# Designing a nanobody against a DUF5678 domain-containing protein

The target is a DUF5678 domain-containing protein from unclassified Candidatus Altiarchaeales.

Target sequence: METGEILKKDSEWLSENMAKLQESYEGKWIAIVNKKIIAFGKNFGEAFDLAKKKFPNINPLIDYVPKKEALIL

Starting nanobody, numbered sequentially rather than by an antibody scheme: QVQLVESGGGLVQAGGSLRLSCAASGFTVRSYNMYWYRQAPGKEREWVAAIVRNTDHTEYADSVKGRFTISRDNAKNTVYLQMNSLKPEDTAVYYCYVNRYFQYWGQGTQVTVSA

Backbone model:
């Protein structure tokens, strides 16, 4: 499977699972390969550096997991 | 056709400022995390800044915090990097980057900061 196909599938998976990921990772950056979270961090640099340390030849999908809305209505 | 075109690089004296632009086509910049990276000669490409999709949340590498500002103009479909208080160690080729659903690097723009 080509890297572009993996990235597309991981992006779709991330979109489908964002609400669940917010339960564990809100406010954090996550790095994803093959629908698995391989690293996370408080900022982009931390997540990226950890992912590259584990898998130096892979370009993981990295995204920010937004915090849940705290506005009280 | 996804395309990222950087501009605004050049030669500048230490302490000076530059604003880089990344004009995007083929996708809407607001809907994607947008990044700036840089690569100094003989070094690996390093992350500099990010702006989070659908938000105004921004993040910076420690080496540029307080000096650089990433921003986005949705009407122009363009991302900017305002670089202030430039140092010789900021000398690099600066790249705009996106990697959701597809992966694209711009061609890069050279920034050279003289002592």
């Amino acid at each position: 499977m080509e890297t572009g196909e993996i990235l597309k599938k991981d992006s779709e998976w991330l979109s489908e699972n964002m609400a669940k990921l917010q339960e564990s990772y809100e406010g954090k950056w996550i790095a994803i390969v093959n629908k698995k979270i391989i690293a996370f961090g408080k900022n982009f640099g931390e997540a990226f550096d950890l992912a590259k340390k584990k898998f130096p030849n892979i370009n993981p999908l990295i995204d920010y997991v937004p915090k849940k809305e705290a506005l009280i209505l | 056709q996804v395309q990222l075109v950087e501009s605004g690089g050049g030669l500048v004296q230490a302490g000076g400022s530059l604003r880089l632009s990344c004009a995007a086509s083929g996708f809407t910049v607001r809907s994607y995390n947008m990044y700036w990276y840089r690569q100094a000669p003989g070094k690996e490409r390093e992350w500099v800044a990010a702006i989070v999709r659908n938000t105004d949340h921004t993040e910076y590498a420690d080496s540029v915090k307080g000096r650089f500002t990433i921003s986005r103009d949705n009407a122009k479909n363009t991302v900017y990097l305002q670089m202030n208080s430039l140092k010789p160690e900021d000398t690099a080729v600066y790249y705009c980057y996106v990697n959701r659903y597809f992966q694209y690097w711009g061609q890069g723009t050279q920034v050279t900061v003289s002592a």

All structures and binding outcomes here are computer predictions, not measurements.

## 1. p.Tyr32Leu + p.Tyr35Leu

What happens when leucine replaces two CDR1 residues, Tyr32, which makes no lasting contact, and Tyr35, which rests against the target's Trp29 and Phe44?

Predicted affinity increases greatly, and this mutant becomes the running best. Leu32 stays out of contact and Leu35 keeps only Phe44. Binder Tyr97 and Asn99 now reach Phe44 too, while binder Gln103 hydrogen-bonds to the backbone of target Asn59. A smaller residue 35 may let CDR3 settle closer, though neither swap is tested alone.

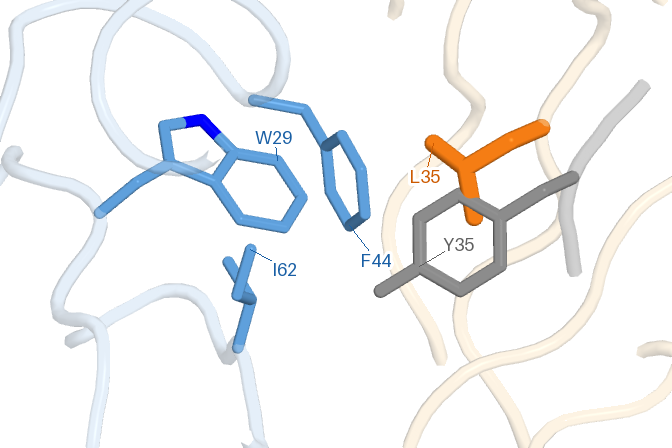
The p.Tyr35Leu swap near target Trp29, Phe44 and Ile62, with the old side chain gray, the new one orange and target residues blue. Dashes in these pictures mark polar contacts in a single prediction; a bond that most other predictions lack is treated as absent in the text.

## 2. p.Tyr101His + p.Gln103Asp

In CDR3, Tyr101 touches target Ser11, while Gln103 lies against target Leu7 and Asn59 and hydrogen-bonds to the Asn59 and Pro60 backbone. How do histidine and aspartate compare?

The pair is predicted to be neutral and is not kept. His101 meets target Ile6, Asp10 and Leu61, hydrogen-bonding to Asp10, and Asp103 forms a salt bridge with target Lys52. Binder Arg100, however, loses its bonds to target Ser15 and Asp63, so gains and losses may cancel.

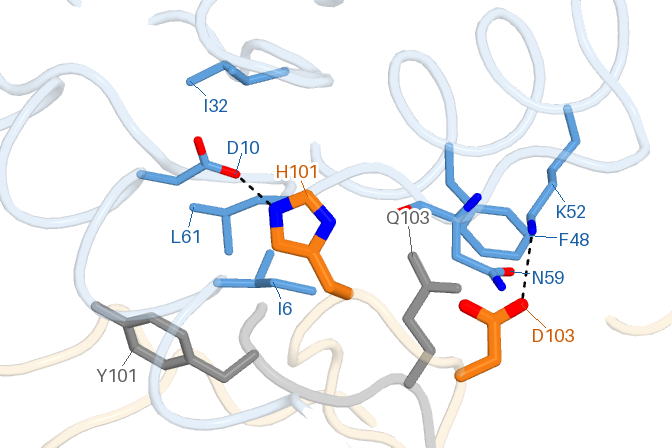
The p.Tyr101His + p.Gln103Asp swaps near target Ile6, Asp10, Lys52 and Leu61, with the old binder overlaid on the new pose.

## 3. p.Phe102Tyr

Phe102 in CDR3 only grazes target Leu7. What does adding a hydroxyl do?

It is computed to be unfavorable. Tyr102 merely brushes target Leu7 and Asn59, and neighboring Gln103 loses its hydrogen bonds to the target backbone, suggesting that the loop is nudged out of position.

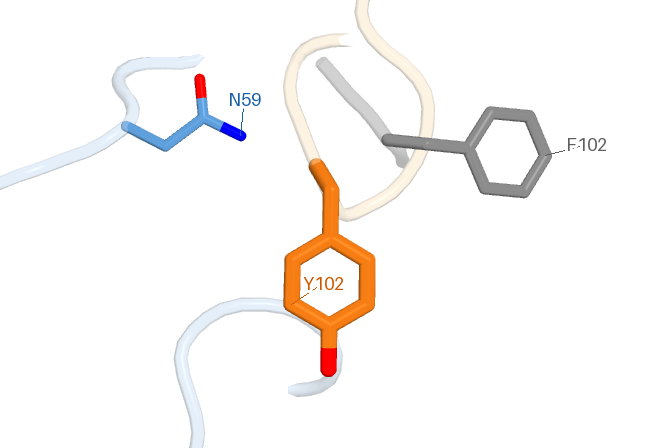
The p.Phe102Tyr swap beside target Asn59, with the old binder overlaid on the new pose.

## 4. p.Ala50Phe + p.Asn99Arg

Ala50 in CDR2 sits against target Trp29. Asn99 in CDR3 contacts target Phe44, Leu61 and Ile62 and hydrogen-bonds to the Pro60 and Ile62 backbone. How do larger side chains fare?

Predicted affinity decreases sharply, and no reliable complex emerges. Crowding or the loss of asparagine's hydrogen bonds could be responsible.

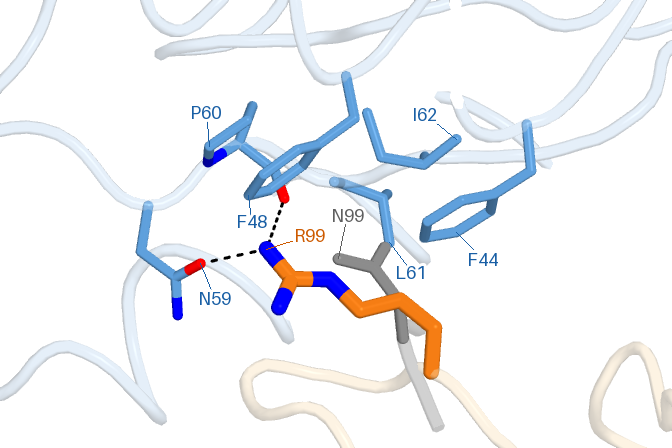
The p.Asn99Arg swap among target Phe44, Pro60, Leu61 and Ile62.

## 5. p.Val52Ile + p.Arg100Leu

Val52 in CDR2 nestles against target Trp29 and Tyr64. Arg100 in CDR3 hydrogen-bonds to target Ser15 and, through its backbone, Ser11, while touching Leu61 and pairing with Asp63. What follows from isoleucine and leucine here?

The mutant is predicted to be strongly deleterious, and its placement is uncertain. Either branched side chain may fit poorly, but their effects cannot be separated.

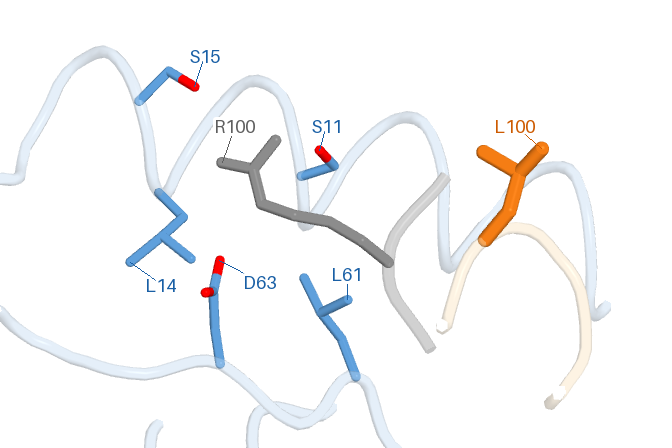
The p.Arg100Leu swap near target Ser11, Ser15, Leu61 and Asp63.

## 6. p.Arg53Val + p.Glu59Lys

In CDR2, Arg53 forms a salt bridge with target Asp63, while Glu59 hydrogen-bonds to target Trp29 and touches Asn43. What if one charge is removed and the other reversed?

This is computed to be highly unfavorable, leaving no dependable binding geometry. Valine cannot form a salt bridge and lysine cannot accept tryptophan's hydrogen bond, so either loss may matter.

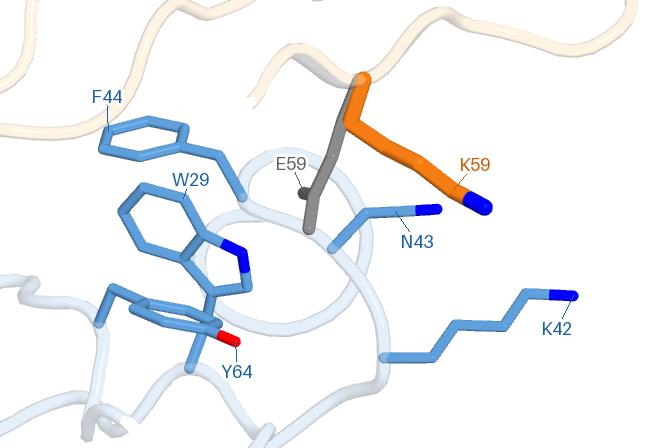
The p.Glu59Lys swap near target Trp29, Lys42 and Asn43, with the mutant overlaid on the earlier pose.

## 7. p.Thr55Ser + p.His57Ile

Also in CDR2, Thr55 has no persistent partner and His57 leans on target Tyr64. What do serine and isoleucine bring?

Predicted affinity increases, and both swaps join the running best. Ser55 remains free, Ile57 keeps the Tyr64 contact, and binder Gln103 gains a hydrogen bond to target Asn59. A nonpolar side chain may suit the tyrosine ring, although serine could also contribute.

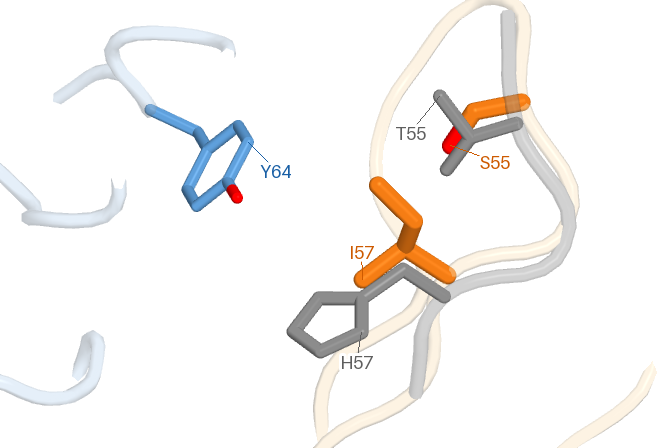
The p.Thr55Ser + p.His57Ile swaps with target Tyr64.

## 8. p.Arg53Glu + p.Phe102Asp

What happens when acids replace binder Arg53, paired with target Asp63, and binder Phe102, which skims target Leu7?

A large decrease in predicted affinity follows, without a trustworthy pose. Glu53 would plausibly repel Asp63, and Asp102 may be ill suited to a nonpolar neighbor.

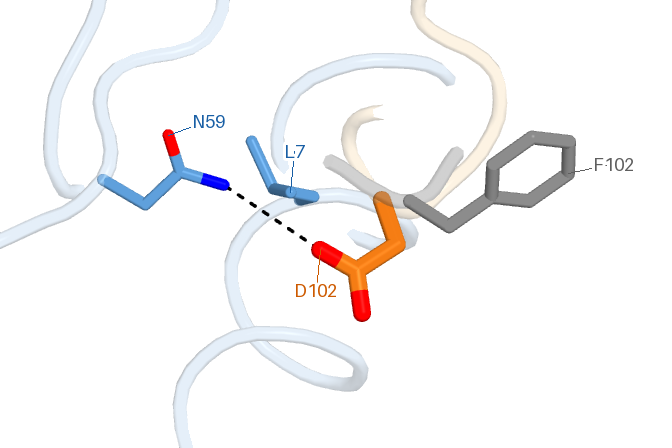
The p.Phe102Asp swap near target Leu7 and Asn59.

## 9. p.Arg100Ala

Binder Arg100 now lies against target Leu61 and forms a salt bridge with Asp63. What comes of trimming it to a methyl group?

The swap is predicted to be highly beneficial and enters the running best. Ala100 only brushes target Leu7 and Leu61, and binder Gln103 gives up its recently gained bond to Asn59, so contacts do not explain the gain. Perhaps confining a long, charged side chain costs more than it returns, especially with binder Arg53 already serving Asp63.

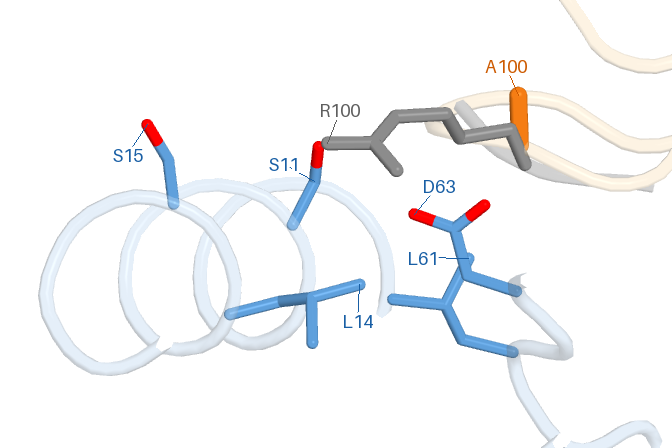
The p.Arg100Ala swap near target Ser11, Ser15, Leu61 and Asp63.

## 10. p.Leu35Tyr + p.Ala100Leu

Binder Leu35 contacts target Phe44, and binder Ala100 just reaches target Leu7 and Leu61. What if tyrosine returns and alanine grows to leucine?

The combination is computed to be very unfavorable. Tyr35 regains target Trp29, but Leu100 finds no stable partner. Binder Asn99 leaves Phe44, and binder Gln103 loses its bond to the target Asn59 backbone. This undoes gains from the first mutant, hinting that bulk at 35 displaces CDR3, though Leu100 may share the blame.

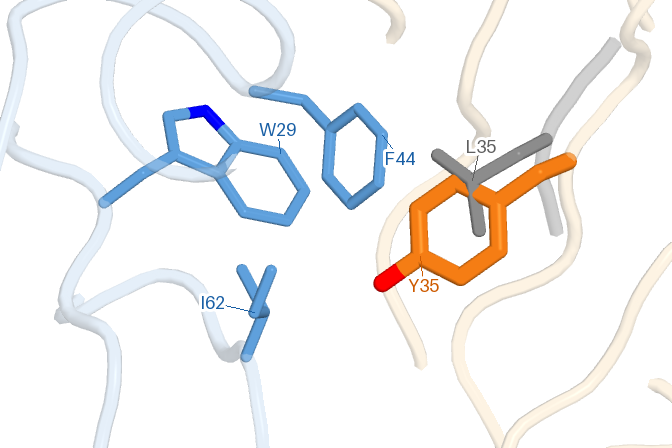
The p.Leu35Tyr swap near target Trp29, Phe44 and Ile62.

## 11. p.Asn33Ile + p.Tyr97Ile

Asn33 in CDR1 touches target Trp29 and hydrogen-bonds to Asp63, while Tyr97 in CDR3 meets target Phe44. How does isoleucine do at both?

Predicted affinity decreases steeply, and the binder cannot be placed reliably. Isoleucine offers neither an amide for Asp63 nor a ring for Phe44, and either might be missed.

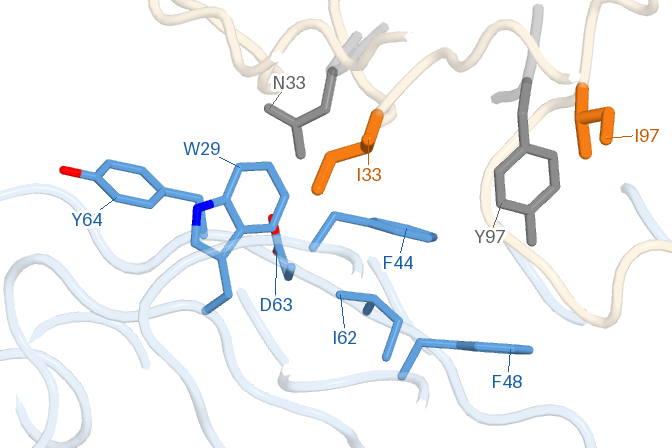
The p.Asn33Ile + p.Tyr97Ile swaps near target Trp29, Phe44 and Asp63.

## 12. p.Ile57Glu

Binder Ile57 rests on target Tyr64. What does a negative charge do here?

It is predicted to be neutral, so isoleucine stays. Glu57 hardly reaches Tyr64, which suggests that close nonpolar packing here contributes little.

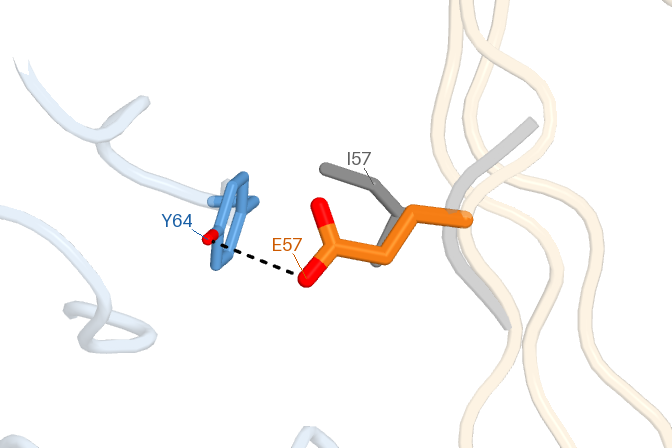
The p.Ile57Glu swap beside target Tyr64.

## 13. p.Val52Phe + p.Phe102Trp

What is the effect of enlarging binder Val52, set against target Trp29 and Tyr64, together with binder Phe102, in light contact with target Leu7?

The pair is predicted to be severely deleterious, and no convincing complex forms. Both mutants that enlarge Val52 fare badly, hinting at a tight space, but each carries another swap.

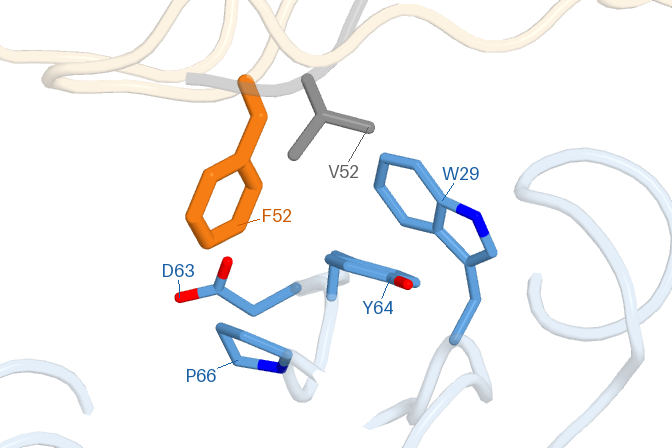
The p.Val52Phe swap among target Trp29, Asp63, Tyr64 and Pro66.

## 14. p.Arg53Leu + p.Ala100Val

Binder Arg53 pairs with target Asp63, and binder Ala100 grazes target Leu7 and Leu61. How do branched nonpolar replacements perform?

They are computed to be strongly unfavorable, with the pose unresolved. Every mutant lacking Arg53 suffers, consistent with an important salt bridge, although none isolates it and Val100 may also strain CDR3.

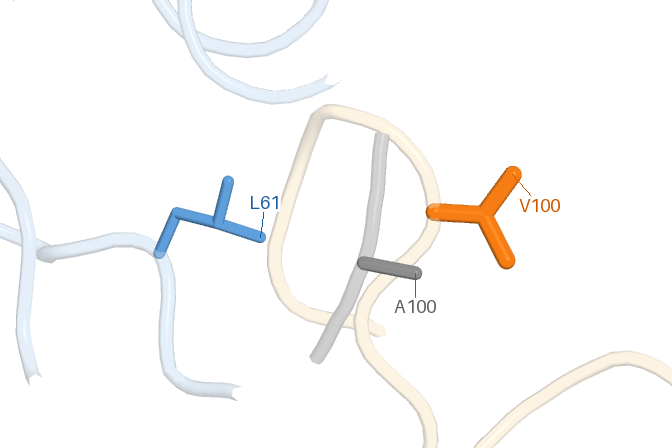
The p.Ala100Val swap beside target Leu61, with the mutant overlaid on the earlier pose.

## 15. p.Asn99Leu

Binder Asn99 touches target Phe44 and hydrogen-bonds to the Pro60 and Ile62 backbone. What happens with similarly sized but nonpolar leucine?

Predicted affinity decreases greatly. Leu99 contacts Phe44 and Ile62 but cannot make those hydrogen bonds. Binder Tyr97 loses Phe44 and binder Gln103 its bond to the target Asn59 backbone, though binder Glu59 gains one to the Phe44 backbone. The amide probably anchors CDR3 to the target strand.

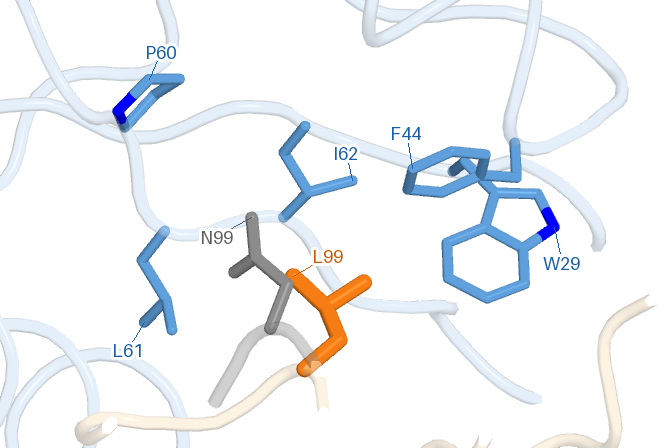
The p.Asn99Leu swap near target Phe44, Pro60 and Ile62.

## 16. p.Ala50Pro + p.Tyr101Arg

Binder Ala50 now scarcely meets target Trp29, and binder Tyr101 lies against target Lys8. What do proline and arginine change?

The mutant is predicted to be deleterious and is set aside. Pro50 presses on Trp29, Arg101 only skims target Gly4, Leu7, Lys8 and Ser11, and binder Tyr97 and Asn99 both lose target Phe44. Proline may distort its strand, or arginine may be repelled by Lys8.

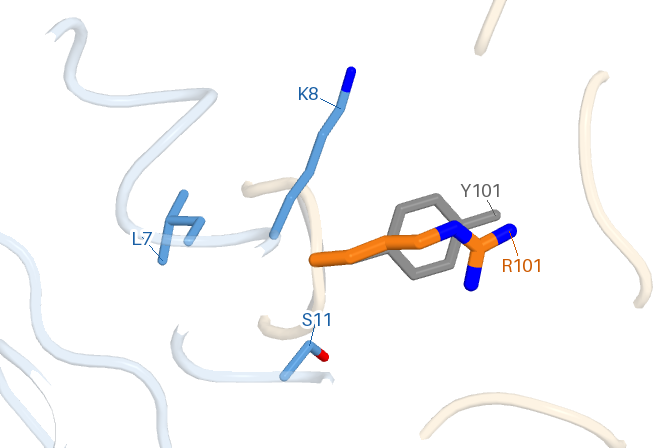
The p.Tyr101Arg swap near target Leu7, Lys8 and Ser11.

## What this target wants from a binder

The best design overall carries p.Tyr32Leu + p.Tyr35Leu + p.Thr55Ser + p.His57Ile + p.Arg100Ala. Its interface is confidently modelled, and its predicted affinity is far above that of the start.

Final sequence: QVQLVESGGGLVQAGGSLRLSCAASGFTVRSLNMLWYRQAPGKEREWVAAIVRNSDITEYADSVKGRFTISRDNAKNTVYLQMNSLKPEDTAVYYCYVNAYFQYWGQGTQVTVSA

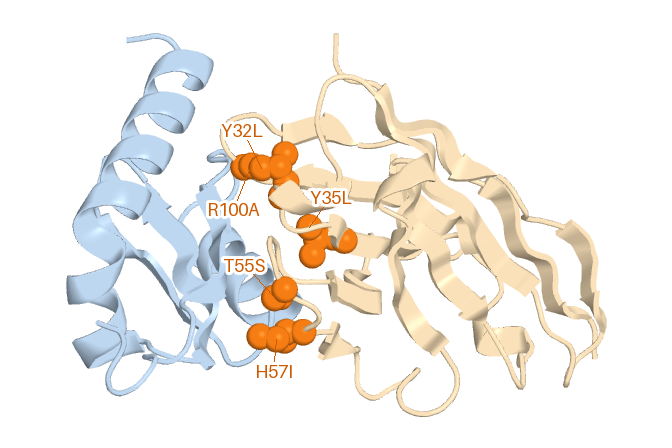
The final complex, with the target pale blue, the binder pale orange and side chains that differ from the start as orange spheres.

The predictions favor nonpolar and aromatic cover for the target's rings: binder Leu35, Tyr97 and framework Tyr37 and Trp47 around target Phe44, and compact binder Val52 against target Trp29 and Tyr64.

They also favor specific polar partners. The clearest is the amide of binder Asn99, bonded to the target's Pro60 and Ile62 backbone, with binder Gln103 alongside. Paired swaps suggest, less firmly, keeping binder Arg53 and Asn33 for target Asp63, and binder Glu59 for target Trp29.

On the binder, position 100 does best with small alanine, while 57 accepts isoleucine or glutamate. The predictions argue against leucine at 99 and tyrosine at 102 and, more tentatively, against extra bulk at 35, 50 or 52 and branched side chains at 100.